# A minibinder against archaeal NusA

An arginine on a glycine-flanked loop marks this site on the probable transcription termination protein NusA from Archaea. The starting binder has 63 residues and two helices. All structures and binding effects here are computed, not measured.

Target sequence: MSKVKLTSEGMRYIALLESLTGAVTRDCVIDEDNTRVIFVIKKGEMGIAIGKKGCNINRVKKAIGKHIEIVEYSEDADEFIRNSFLPATIQKMSIRNEDGKRLAYVEILPNDKGIVIGRNGRNIQKARILAERHHGIDDIVIQ

Starting binder: HRMSPAEIRAFMVQLALDDAEDDLEAAERSGSGDAEELRYLVRPLRRLLRPAYAAYDAAQEEQ

Computed backbone of the complex, before any changes:
């Protein structure tokens, strides 16, 4: 099982998402600084969470009143990090041990830097938080 | 039915773009310096939108 620590509010949001969509949810990160809630969805259930024409996830967004982000879970660290950056595409990735830390080095297209980093670094922050929580990755380095 | 990877990606592009455009509108209204950074984010998302829908259409024809 994951070592993910959930707050009471995070568990409430998971229950709400599962109730409204039916998708099994593995994690909820509440990011107050960016007024968003980030859900990690069971592999294969993104379509359930989104719903036809987004109907399910739009109901969740309306119920919570914040921006909603979803990321598909994977037991493979490479795949999970790639999922965390969608819609941006990672060109190459390698995970290395350096000085007792696990670092993911990612290569992106130059034209995608805005999406990968996000406003005030919020997208790279999301990827870093999730990679640490679910795969023990200590940092993600953009090359 | 499950969404194809192309459908998921198209939705993710649209969601990210909607959020960024909301933020840009707010920044422009307030005169914030953030507006320029947000335009930097919005342009690549808009560029991704057409190919994402094209991939979706192609996936539908493979059924």
């Amino acid at each position: 099982m994951s070592k993910v620590k959930l707050t009471s509010e995070g568990m409430r949001y998971i229950a709400l998402l599962e109730s409204l969509t039916g998708a099994v949810t593995r994690d909820c990160v509440i990011d107050e600084d960016n007024t968003r809630v980030i859900f990690v969805i069971k592999k294969g259930e993104m379509g359930i969470a989104i719903g036809k024409k987004g109907c399910n996830i739009n109901r969740v967004k309306k119920a919570i009143g914040k921006h909603i982000e979803i990321v598909e879970y994977s037991e493979d660290a490479d795949e999970f990090i790639r999922n965390s950056f969608l819609p941006a595409t990672i060109q190459k990735m390698s995970i290395r041990n350096e000085d007792g830390k696990r670092l993911a080095y990612v290569e992106i297209l130059p034209n995608d830097k805005g999406i990968v980093i996000g406003r005030n670094g919020r997208n790279i922050q999301k990827a870093r938080i999730l990679a640490e929580r679910h795969h023990g990755i200590d940092d993600i380095v953009i090359q | 039915h499950r969404m194809s990877p192309a459908e998921i990606r198209a939705f993710m592009v649209q969601l990210a773009l909607d959020d960024a455009e909301d933020d840009l509108e707010a920044a422009e209204r307030s005169g914030s310096g953030d507006a320029e950074e947000l335009r930097y984010l919005v342009r690549p998302l808009r560029r991704l939108l057409r190919p994402a829908y094209a991939a979706y259409d192609a996936a539908q024809e493979e059924q």

Each variant is compared with the current lead, initially the starting binder, and its mutations carry forward only if it becomes the lead.

## The proline loop and the binder's N-terminus

Phenylalanine in place of Arg9, on helix 1, is predicted to be harmless. The arginine hydrogen-bonds to the backbone of target Pro87, whereas the ring lies against target Leu86 and Pro87, perhaps an even trade.

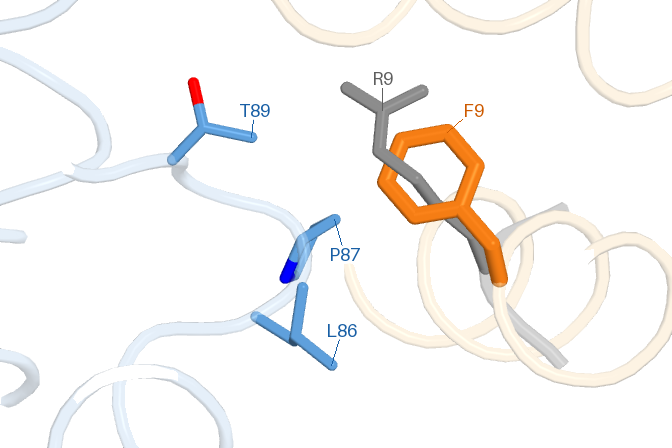
Phenylalanine in place of binder Arg9 near target Leu86 and Pro87, with the old side chain gray, the new one orange and target residues blue. Throughout, dashed lines are the polar contacts of just the one model drawn; the text counts only contacts that most of the models share.

Proline in place of Arg2 makes no predicted difference. A hydrogen bond from this loop position to the backbone of target Gly44 disappears, which suggests it contributes little.

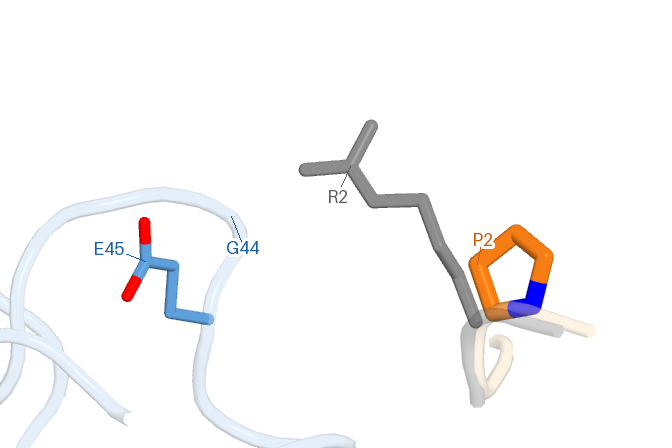
Proline in place of binder Arg2, near target Gly44 and Glu45.

## The charged patch and helix 2

Aspartate in place of Leu15, with lysine in place of Asp23, leaves predicted binding about level. Lys23 gives up salt bridges to target Arg119 and Arg122 and puts a like charge near Arg122. Asp15 pairs with target Lys61 as binder Asp19 lets go of it, and binder Arg47 pairs with target Asp112. The new pairs may offset the lost ones.

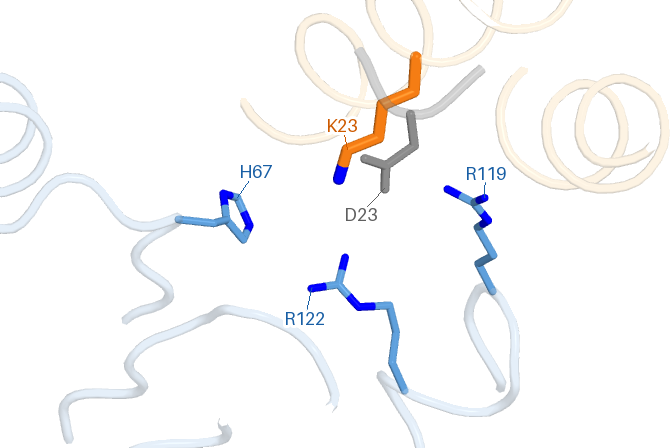
Lysine in place of binder Asp23, with target His67, Arg119 and Arg122.

Lysine in place of Pro44, with arginine in place of Ala58, is a predicted gain, and this variant becomes the lead. The proline rests on target Ile115, while the lysine reaches target Asn111 and hydrogen-bonds to its backbone. Removing a proline may also steady helix 2. Position 58 has no lasting target contact either way, but neither mutation is tested alone, so the credit cannot be assigned.

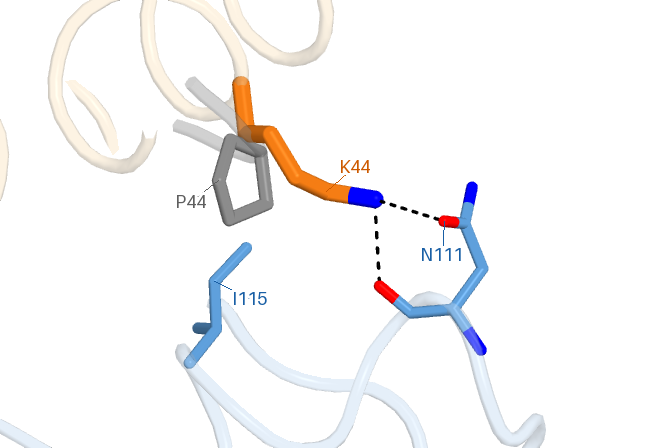
Lysine in place of binder Pro44, with target Asn111 and Ile115.

Alanine in place of Glu62 is neutral in the calculation. Neither side chain, near the binder's C-terminus, keeps contact with the target.

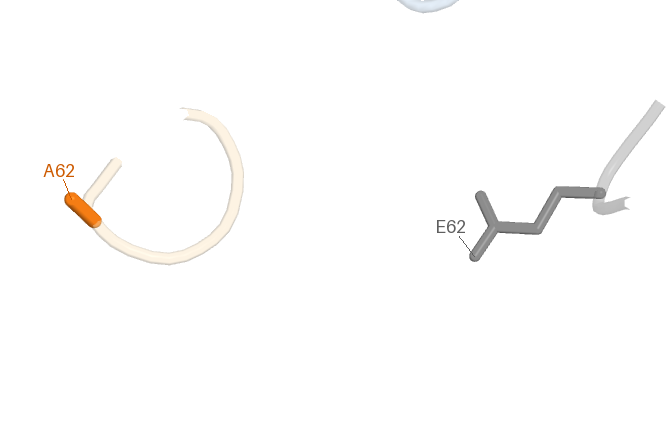
Alanine in place of binder Glu62, with the old binder laid onto the new pose and no target residue near enough to draw.

Proline in place of Asp22 is predicted to be harmless, although proline often strains a helix. The aspartate's contact with target His67 is lost and appears dispensable.

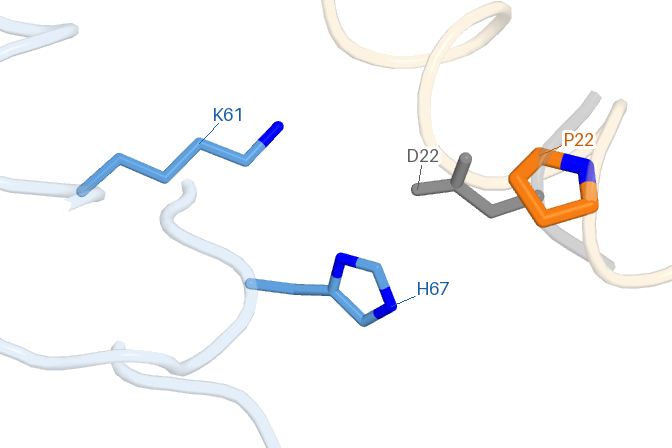
Proline in place of binder Asp22, near target Lys61 and His67.

## The surface around target Ile50

Valine in place of Ile8, with tryptophan in place of Phe11, brings neither a predicted gain nor a loss. The smaller valine still meets target Met46. The tryptophan stays on target Ile50 and Gly54 but exchanges Ile57 for Lys53, so its bulk seems to shift the contact without improving it.

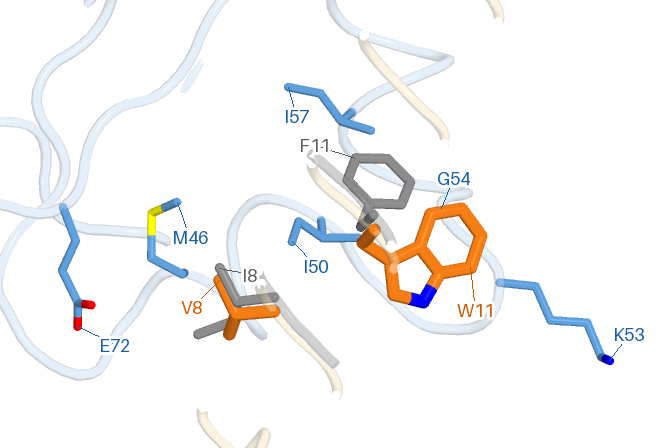
Valine in place of binder Ile8 and tryptophan in place of Phe11, with target Met46, Ile50, Lys53, Gly54 and Ile57.

Leucine in place of Ile8 has little predicted effect. It too sits against target Met46, which apparently accepts aliphatic partners of several shapes.

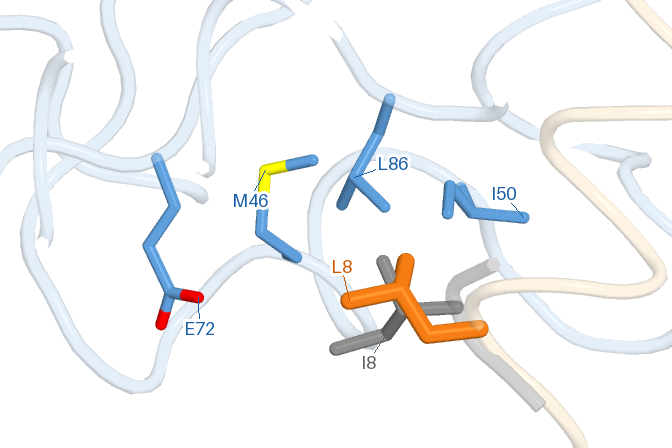
Leucine in place of binder Ile8, with target Met46, Ile50 and Leu86.

With aspartate in place of His1, predicted binding holds steady. The histidine lies over target Gly47 and Gly51, while the aspartate only grazes Gly47 and Ile48. The tip of the binder probably bears little load.

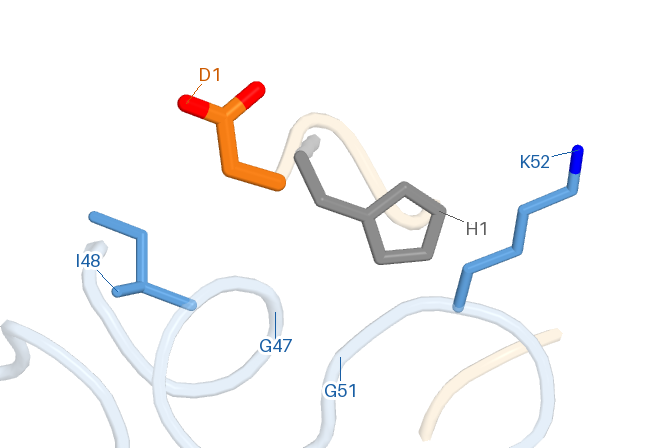
Aspartate in place of binder His1, near target Gly47, Ile48, Gly51 and Lys52.

Glutamine in place of Met3 is predicted to weaken binding. Methionine covers target Gly47 and Ile50, but glutamine keeps only Gly47, and binder His1 slips off target Gly51. A polar amide is likely a poorer partner for the isoleucine than methionine's flexible, nonpolar chain.

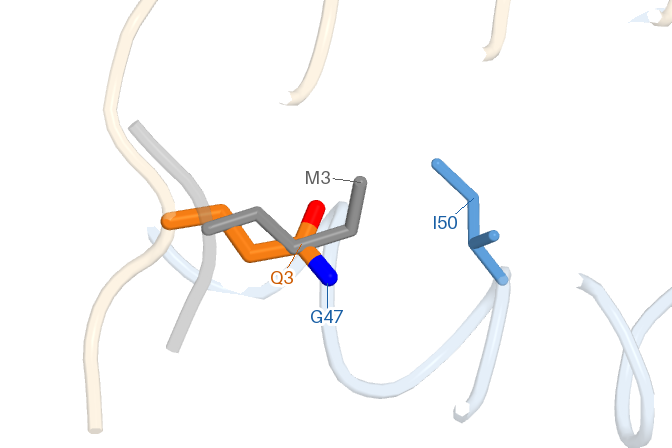
Glutamine in place of binder Met3, with target Gly47 and Ile50.

## The rim of the interface

Leucine in place of Asp22 is neither favored nor disfavored by the calculation. It only brushes target His67, which binder Asp23 now hydrogen-bonds. As with proline, losing the aspartate seems to cost little.

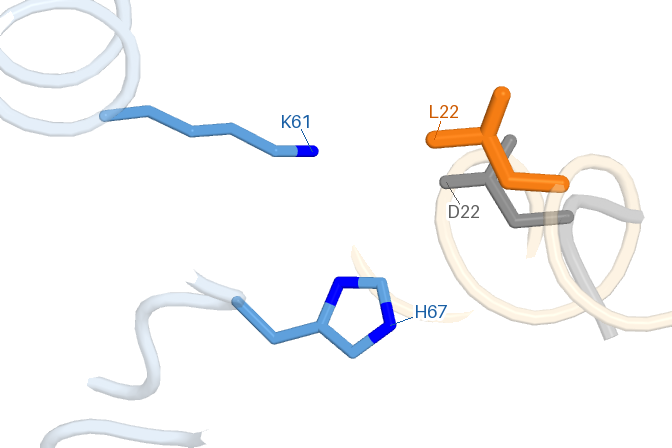
Leucine in place of binder Asp22, near target Lys61 and His67.

Leucine in place of Tyr40 is predicted to be harmless. In the current lead the tyrosine hardly reaches target Asn111, so there is little to lose when leucine makes no lasting contact.

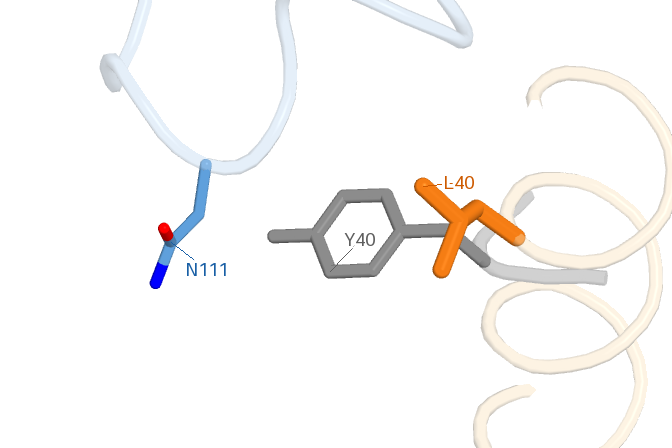
Leucine in place of binder Tyr40, near target Asn111.

## The nonpolar face of helix 1

Alanine in place of Phe11, with alanine in place of Glu62, leaves predicted binding much the same. Position 11 keeps target Ile50 but loses Gly54 and Ile57, while position 62 stays clear of the target. New polar contacts, from binder Asp22 to target Lys61 and binder Asp23 to target His67, may compensate, or the ring may matter less than its size suggests.

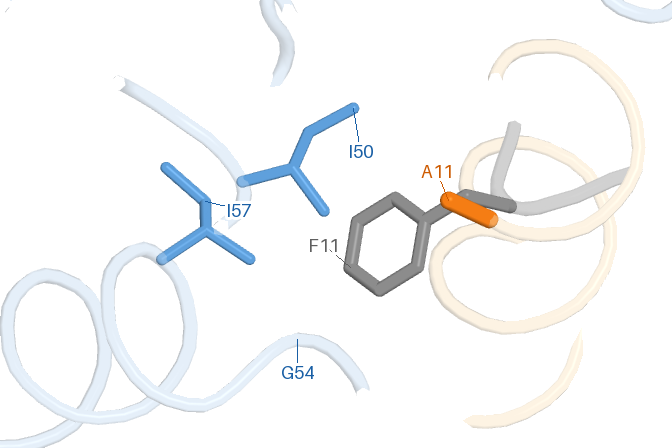
Alanine in place of binder Phe11, with target Ile50, Gly54 and Ile57.

Isoleucine in place of Met12 is predicted to strengthen binding, and the variant takes over as lead. Both residues sit against target Leu86 and Pro87, though isoleucine no longer reaches Ile70. Binder Asp23 gains a hydrogen bond to target His67, while binder Arg9 loses its bond to the target backbone. The contacts do not clearly explain the gain, but a stiffer, branched side chain may fit this loop more snugly.

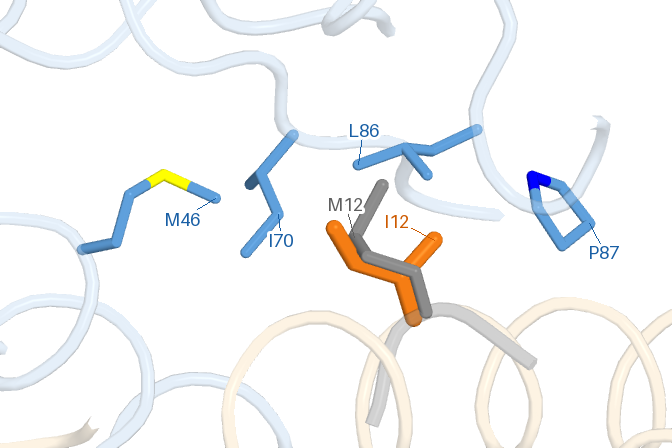
Isoleucine in place of binder Met12, with target Met46, Ile70, Leu86 and Pro87.

Glutamate in place of Ile12, with lysine in place of Leu15, is a large predicted loss. The glutamate puts a charge against nonpolar target Leu86 and Pro87, and the lysine, like the leucine, only skims the strand at target Ile68. The binder shifts, separating its Ile8 from target Met46 and its Asp19 from target Lys61. Burying the carboxylate is a plausible cause, since position 15 accepts a charge in an earlier variant, but neither mutation is isolated.

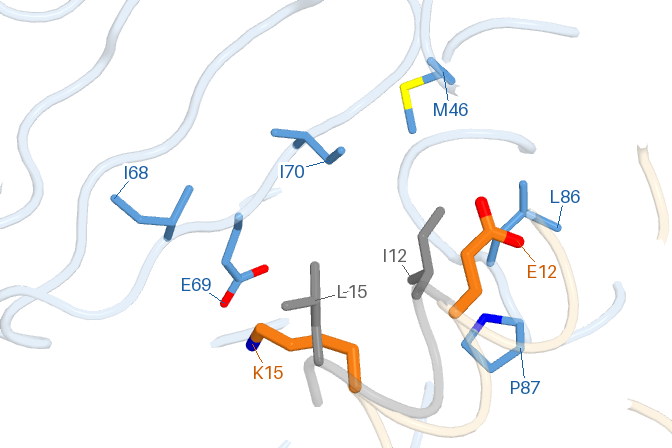
Glutamate in place of binder Ile12 and lysine in place of Leu15, with target Ile68, Glu69, Ile70, Leu86 and Pro87.

## The target loops at Arg119 and Pro87

Phenylalanine in place of Glu37 is predicted to be helpful, making this variant the current lead. The glutamate scarcely meets target Arg119, whereas the ring spreads across target Gly114, Gly118 and Arg119. Glycines leave their backbone exposed and arginine offers a long, partly nonpolar side chain, so a flat ring probably fits well here. Binder Tyr40 also settles against target Gly114.

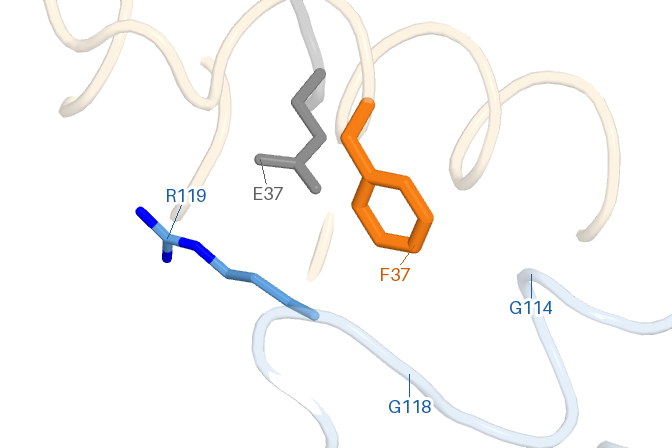
Phenylalanine in place of binder Glu37, with target Gly114, Gly118 and Arg119.

Tyrosine in place of Phe37 is disfavored by the calculation. The ring stays on target Gly118 and Arg119, but a backbone hydrogen bond replaces the packing against Gly114. Binder Asp23 also loses its salt bridges to target Arg119 and Arg122. Accommodating the hydroxyl may disturb the fit more than its bond repays.

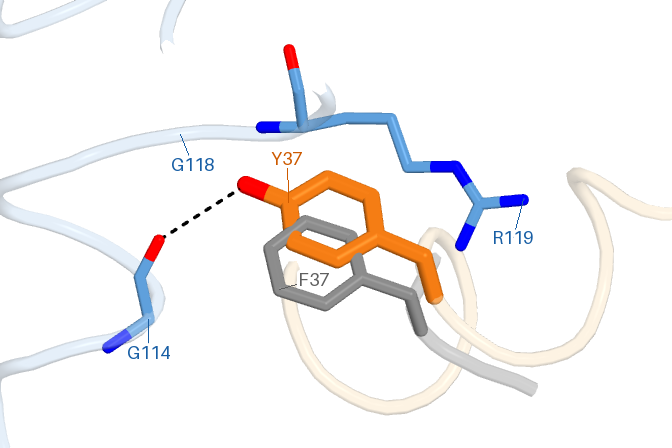
Tyrosine in place of binder Phe37, with target Gly114, Gly118 and Arg119.

Lysine in place of Ala16 gives no clear predicted change. It keeps the contact with target Pro87, and adds a salt bridge to target Glu69 and a hydrogen bond to Asn123. It also comes near the like charge of target Lys126, and binder Leu45 loses contact with target Pro87 and Ile115, so the effects may cancel.

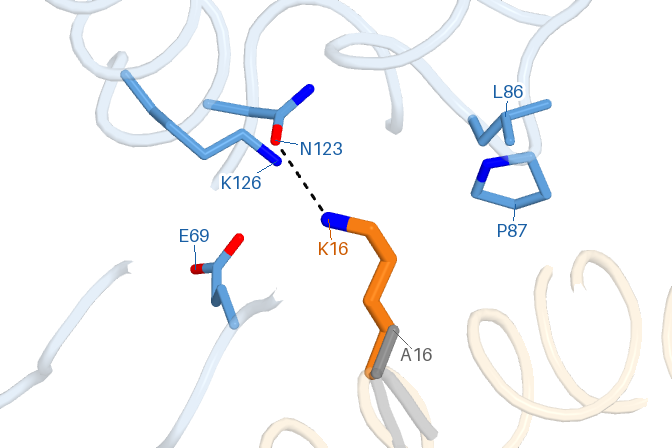
Lysine in place of binder Ala16, with target Glu69, Pro87, Asn123 and Lys126.

## The whole interface

The best design carries Ile12, Phe37, Lys44 and Arg58. It is strongly favored over the starting binder by the calculation, and its interface is modelled with confidence.

Final binder: HRMSPAEIRAFIVQLALDDAEDDLEAAERSGSGDAEFLRYLVRKLRRLLRPAYAAYDRAQEEQ

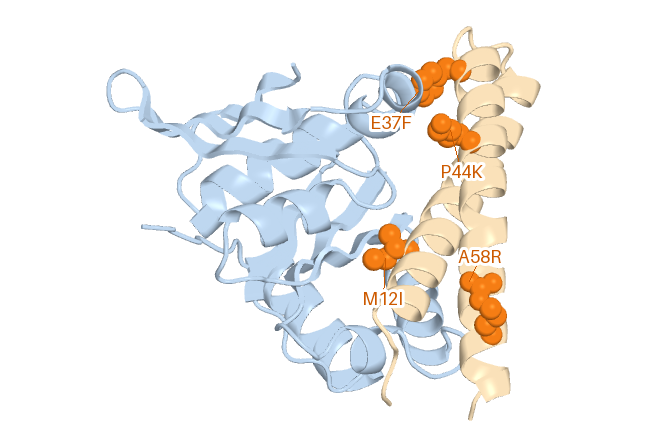
The final complex, with the target pale blue, the binder pale orange and side chains that differ from the start as orange spheres.

## What the target wants

The predictions favor nonpolar side chains at several anchor points: methionine at binder position 3 over target Gly47 and Ile50, isoleucine at 12 against target Leu86 and Pro87, and phenylalanine at 37 across target Gly114, Gly118 and Arg119. Lysine at 44, beside target Asn111 and Asp112, is favored in combination with binder Arg58.

Around these anchors, binder Asp19, Asp23 and Asp34 meet the basic target residues Lys61, Arg119 and Arg122, and binder Leu41 and Leu45 cover target Ile115. None of these is tested alone. Binder position 8 accepts several aliphatic residues, and positions 1, 2, 9, 11, 16, 22, 40 and 62 tolerate the mutations tried.

The predictions argue against a polar amide at binder position 3, a hydroxyl on the ring at 37 and, most strongly, glutamate at 12 combined with lysine at 15.